# Side-chain swaps in a minibinder against a RelE/ParE family toxin

Our target is a type II toxin-antitoxin system RelE/ParE family toxin from Bacteroidales.

Target sequence: MAMQIKWSKRAIHTLDKVLAFGMELFGAHHSILFYNKIKAYEPLLASNPYMGKIEPLLINRKGHEYRSLVIHEHFKLIYYIDLSQNILYIVDLWDTRREPSRLIVTTQK

Starting minibinder: QLKKRKPTKKDKKLMSLLKEVIDEELVENAVDDEDADLFGENGPGDIDAFLNDPEGAENMPEIFKFFDTPEGVDENDPAIKILKLFQ

Predicted structure:
């Protein structure tokens, strides 16, 4: 059964900043495509809530098991699951380049 | 830093319509920031630090270029419908 997805106000604020940045550099067209790509991950994540790995930088914070799903080489969604309500909470967007495991994923050229 | 463009009338209209979609799809059901104290300034989720990083700025064309190829795009998504209205 697919989970309901809700966004925190922080996650929406972060998204707004990225979209404004994209509009300022490349035009609103690009920001709309970026938003659409993020939204396309929602049904996938709702049906596969454990597909993101446990986020090592947030272990033992606030009693939630935070997970991250890489949606782009440089961006990942931060979320956690509330099974009792059948809700998945997207709480932030992060830059993947600060993650220690990035060395394994990012191959040099 | 990358050159910033002046927003056009089309840009402003499109971003306004996108904001209406975001308000309906995300903001209307948003939850409070109970996690706000996890992501304080200079934490790993500091998006402003990423967007202002010279190395990050050099990578931004590649990031948005990835999203210019809308493989797997849901054509019923309200945001895509907005783009089609302004093409």
């Amino acid at each position: 059964m697919a989970m309901q997805i809700k966004w925190s106000k922080r996650a929406i604020h972060t998204l707004d900043k990225v979209l404004a940045f994209g509009m300022e550099l490349f035009g609103a067209h690009h920001s709309i495509l970026f938003y659409n790509k993020i939204k396309a991950y929602e049904p996938l994540l709702a049906s596969n809530p454990y597909m993101g790995k446990i986020e090592p930088l947030l272990i033992n914070r606030k009693g939630h098991e935070y997970r991250s799903l890489v949606i782009h080489e440089h961006f990942k969604l931060i979320y956690y699951i509330d099974l009792s309500q059948n809700i998945l909470y997207i709480v932030d967007l992060w830059d993947t380049r600060r993650e220690p495991s990035r060395l394994i994923v990012t191959t040099q050229k | 830093q990358l050159k910033k463009r002046k927003p056009t009338k089309k840009d402003k209209k499109l971003m306004s319509l996108l904001k209406e979609v975001i308000d309906e799809e995300l903001v209307e059901n948003a939850v409070d920031d109970e996690d706000a104290d996890l992501f304080g300034e200079n934490g790993p989720g500091d998006i402003d630090a990423f967007l202002n990083d010279p190395e990050g700025a050099e990578n931004m064309p590649e990031i948005f270029k990835f999203f210019d190829t809308p493989e797997g795009v849901d054509e019923n998504d309200p945001a895509i419908k907005i783009l089609k209205l302004f093409q």

Everything said here about binding, structures and outcomes alike, comes from computational prediction and not from measurement.

## The central loop and the first helix

We begin with the binder swap D33Y, which is predicted to be harmless compared with the starting design, our reference. In the binder's central loop, D33 lies against target K9 and R10 and hydrogen-bonds to the R10 backbone. Tyrosine instead meets target S8, Y66, Y80 and V91, with a hydrogen bond to Y66. The exchange appears to be even, and the reference stays.

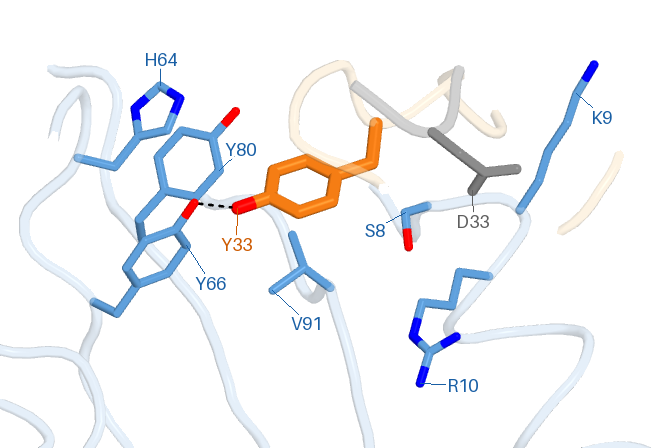
D33Y near target S8, R10 and Y66, with the old side chain in gray, the new one in orange and target residues in blue. These views use one predicted model apiece and draw its polar contacts as dashes; the text goes by what most predictions agree on, which may be fewer bonds.

In the same loop, V31I leaves the expected affinity about where it is. Both side chains rest against target K6, S8 and Y89, and the backbone hydrogen bonds to target W7 and K9 persist. The extra carbon finds no new partner.

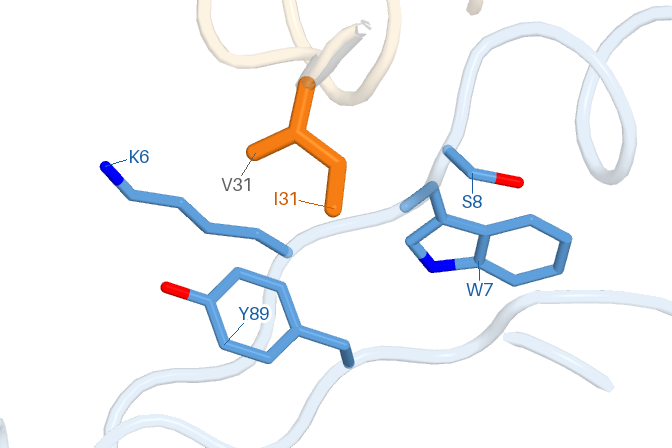
V31I with target K6, W7, S8 and Y89.

Next, D11F is predicted to destabilize the complex severely. In the binder's first helix, D11 sits against target M23 and A28 and hydrogen-bonds to the A28 backbone. A phenylalanine side chain cannot make that bond and needs much more room. Either could be the cause, but the variant cannot be placed reliably on the target, so its contacts are unknown. We keep aspartate.

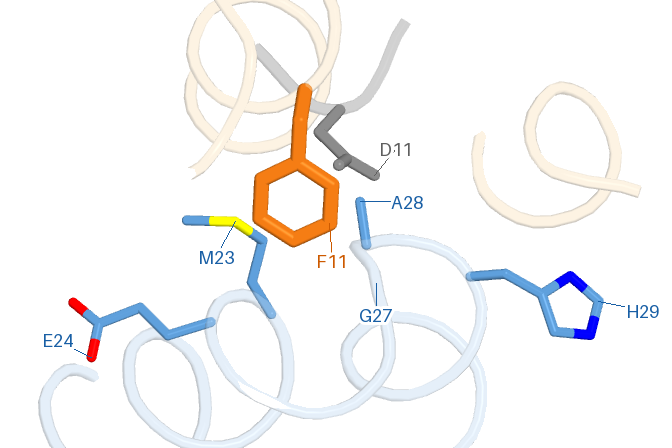
D11F laid onto the earlier design's pose, near target M23, G27 and A28.

Further along that helix, K19H comes out level in the prediction. The lysine has no lasting contact with the target, and histidine only grazes target D16, so little seems to be at stake.

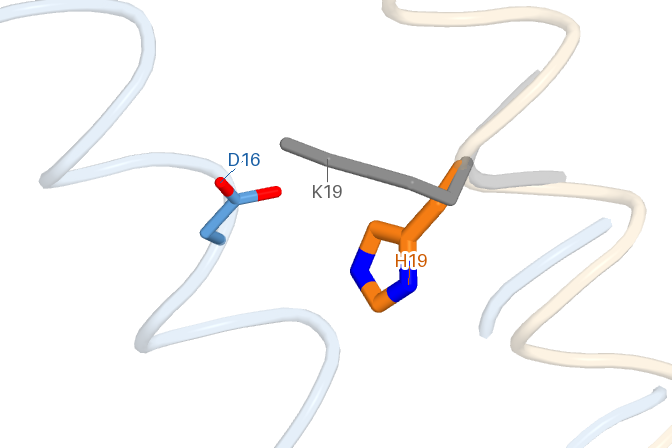
K19H beside target D16.

## The second and third helices

With I47L, the modelled interaction is about as strong as before. In the binder's second helix, I47 touches target T14, K17, V18 and F75. Leucine, equally large but differently branched, keeps only V18, while binder F39 picks up target I78. The exact shape at this position appears negotiable.

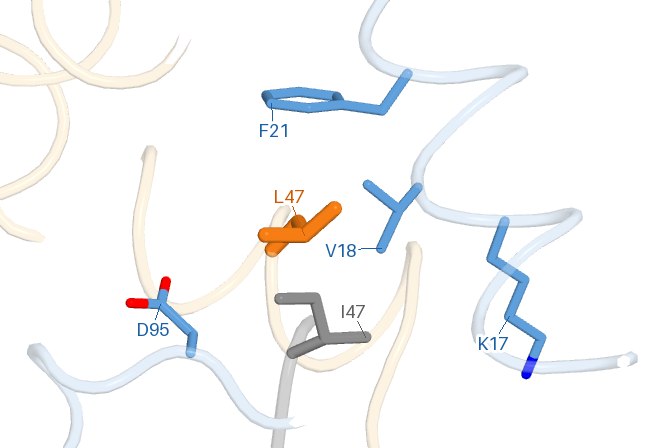
I47L near target K17, V18 and F21, with the old binder laid onto the new pose.

Now take P61A, which is expected to enhance affinity greatly. Proline and alanine both lean on target F26, but the neighbours in the binder's third helix change: M60 and F64 reach target V18, and K65 reaches target F26. Proline restricts the backbone and lacks the amide hydrogen used in helical bonding, so alanine plausibly lets the helix settle against this hydrophobic surface. This variant becomes the reference.

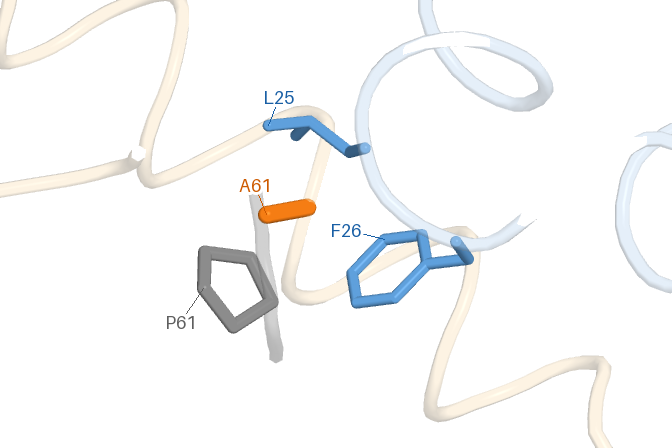
P61A with target L25 and F26.

On that background, F66A makes no appreciable difference to the prediction. The binder's ring lies against target H72, which alanine hardly reaches. Elsewhere, the backbone of binder N59 gains a hydrogen bond to target R97. The ring may be dispensable, or such adjustments may cover its loss; the reference retains it.

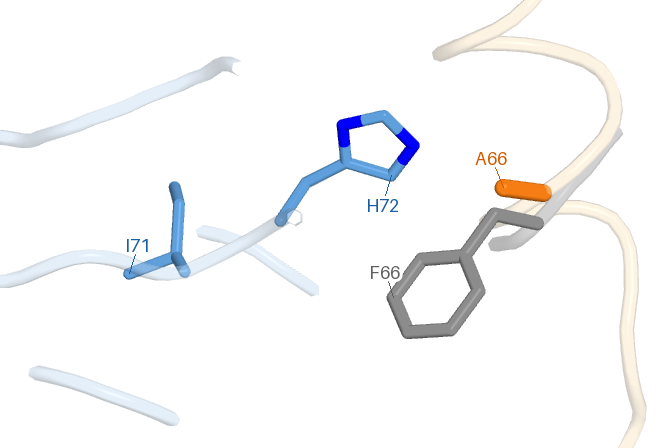
F66A with target I71 and H72.

## The connecting loops

Back in the central loop, E41S is predicted to be neutral. Binder E41 has no consistent target partner, and serine just brushes target R10. Removing a charge that forms no steady salt bridge apparently costs little.

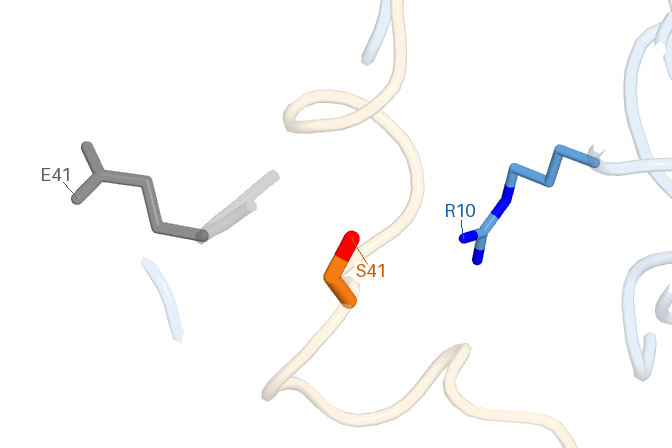
E41S near target R10, with the old binder laid onto the new pose.

At the same position, E41Q also ties with the reference in the prediction. Glutamine keeps the length of glutamate without its charge and makes only glancing contact with target T106. Together, these trials suggest that the position contributes little.

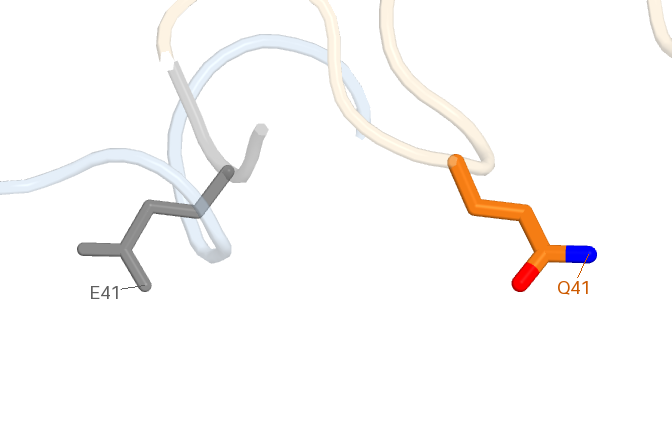
E41Q, with the old binder laid onto the new pose and no target residue close enough to draw.

Just past the third helix, D68S is predicted to stabilize the complex. The aspartate touches target H30 and hydrogen-bonds to it. Serine gives up that bond but nestles against both H30 and F34 of the target, while binder I47 and F50 gain contact with target R98. A small, uncharged side chain may suit this aromatic patch better than a carboxylate. The reference now carries P61A+D68S.

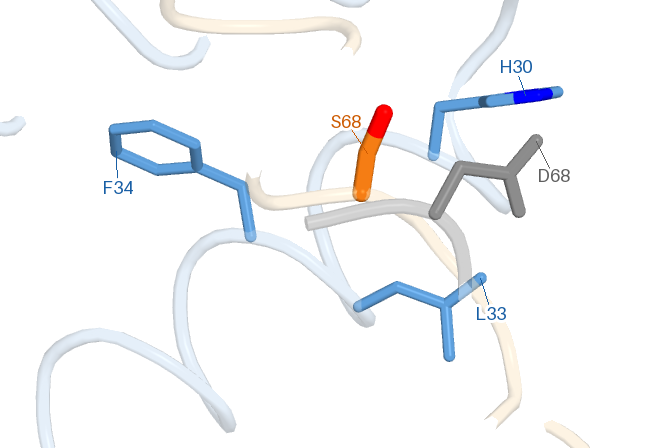
D68S with target H30, L33 and F34.

## Around the target's charged side chains

The charge reversal E25K has little effect on expected affinity. In the binder's first helix, E25 hydrogen-bonds to target Y35 and forms a salt bridge with target K39; lysine scarcely engages either. You might expect a penalty, but water competes for such polar partners, and a new hydrogen bond from the binder's D74 backbone to target N36 may compensate.

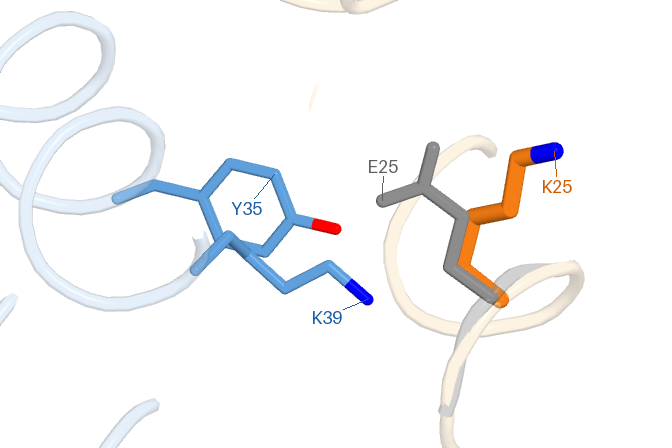
E25K with target Y35 and K39.

In the second helix, D46L is predicted to be harmless. Aspartate only skims target R98, and leucine does no more than skim target R98 and L103. A hydrophobic side chain generally pays when it is buried, and this one seems too peripheral.

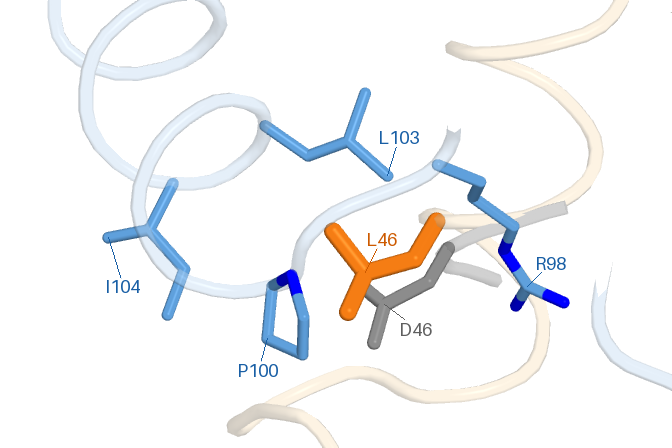
D46L near target R98, P100 and L103.

Near the binder's N-terminus, K4Y leaves the modelled interaction essentially unchanged. Lysine forms a salt bridge with target E24, whereas tyrosine lies across target F21, E24 and L25. Ring packing appears to replace the charge pair at similar value.

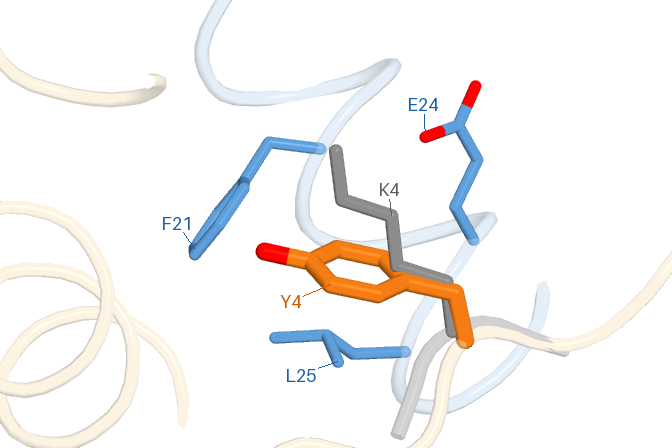
K4Y with target F21, E24 and L25.

Our next trial, F39Q, comes out about even in the prediction. From the central loop, phenylalanine contacts target R10, L58, I78, V91 and D92, while glutamine retains only a faint touch on R10. Binder L38 picks up target V91, but the contacts do not really explain why so much lost packing is tolerated.

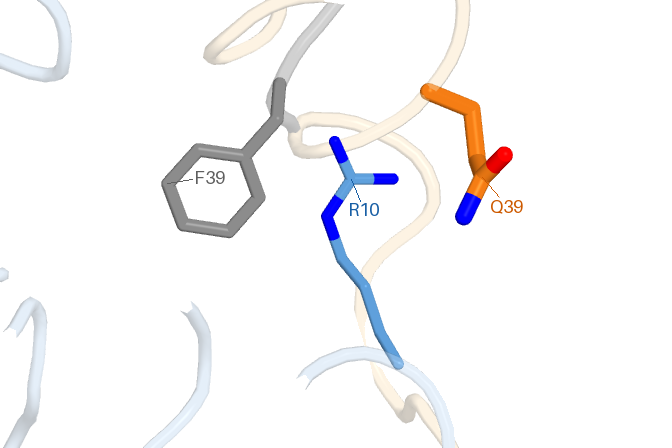
F39Q near target R10, with the old binder laid onto the new pose.

For F50L, the predicted stability of the complex holds steady. In the second helix, the ring lies along target D95, R97 and R98. Leucine keeps D95 and R98, so a smaller hydrophobic group seems sufficient. Our reference remains P61A+D68S.

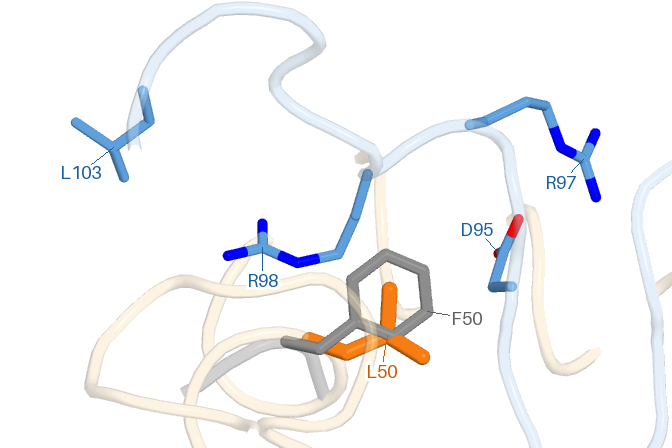
F50L with target D95, R97 and R98.

## Along the target helix bearing I32 and F34

With I82M, the modelled interaction gets weaker. In the binder's fourth helix, I82 rests on target I32, whereas methionine finds no stable contact. Binder T69 also loses its hydrogen bonding to target K37. The compact, branched isoleucine may hold this region in place better than a flexible chain does, and it stays in the reference.

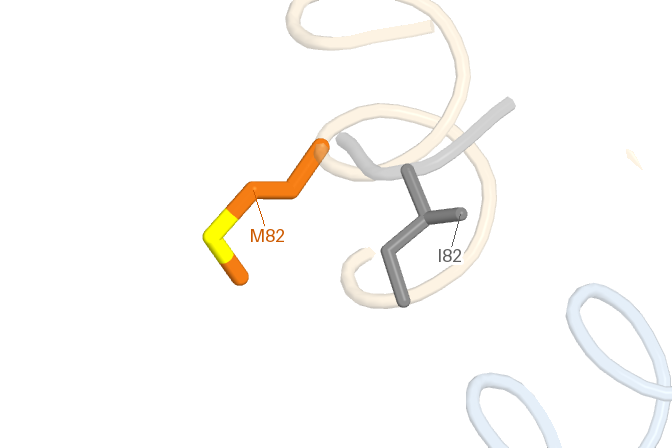
I82M, with the old binder laid onto the new pose and no target residue near enough to show.

In the third helix, F67I is expected to leave affinity much the same. The ring sits among target F34, K37, I38, I71, H72 and F75. Isoleucine still reaches F34, K37 and F75, which may preserve the hydrophobic contact that matters most.

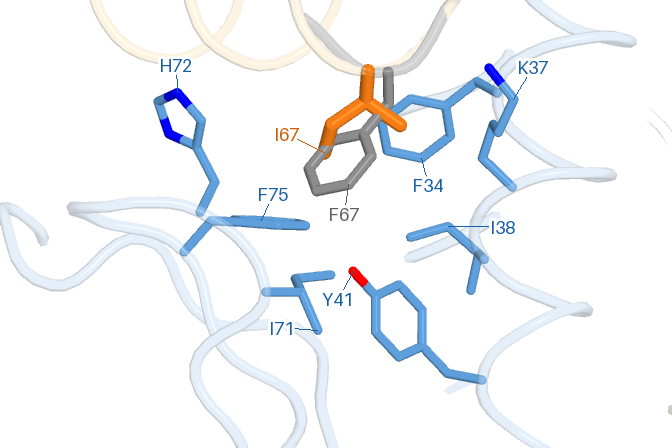
F67I among target F34, K37, H72 and F75.

Next door, S68T comes out behind in the prediction. Threonine keeps serine's contacts with target H30 and F34 and adds L33. However, binder T69 loses its side-chain hydrogen bond to target K37, and binder V73 leaves target N36. The added methyl may displace the loop that follows. Since serine also outranks aspartate, being both small and uncharged seems to matter here, and we keep it.

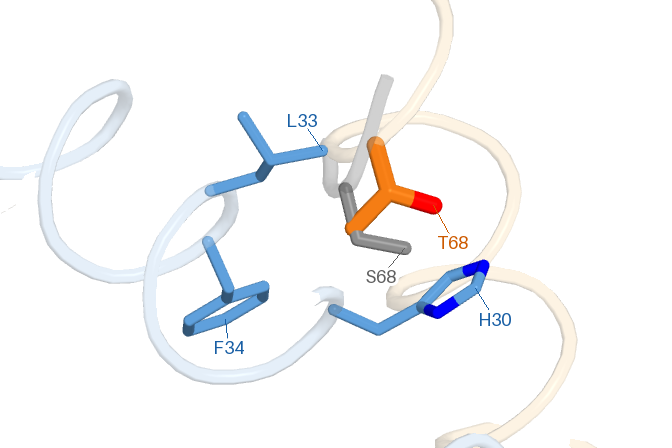
S68T with target H30, L33 and F34.

## The whole interface

The best design in this series is P61A+D68S, which comes out far ahead of the start in the prediction.

Final sequence: QLKKRKPTKKDKKLMSLLKEVIDEELVENAVDDEDADLFGENGPGDIDAFLNDPEGAENMAEIFKFFSTPEGVDENDPAIKILKLFQ

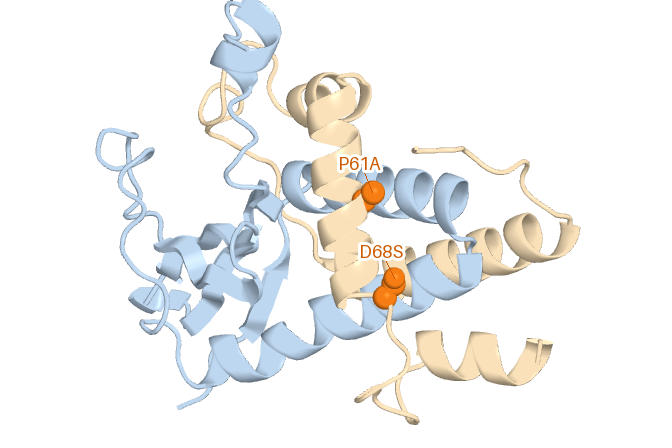
The final complex, with the target in pale blue, the binder in pale orange and the side chains changed by P61A+D68S as orange spheres.

So what does this target want? The predictions favor a third helix seated closely on the hydrophobic surface formed by target V18, F21, F26, F34 and F75. Binder M60, F64 and F67 supply the bulk, with isoleucine also accepted at 67. Alanine is strongly preferred to proline at binder position 61, and serine to aspartate or threonine at 68.

The predictions also favor aspartate at binder position 11, where it can bond to the backbone of target A28, and isoleucine at 82, against target I32. They argue against a bulky phenylalanine at the former and a flexible methionine at the latter.

The binder's central loop pairs its backbone with target W7 and K9 through position 31, where valine and isoleucine serve equally. That loop and the second helix tolerate each single swap tried, though these are untested in combination. Avoid judging a swap by its added contacts alone: on this target, the predictions favor small side chains at binder positions 61 and 68, apparently because they let their neighbours fit.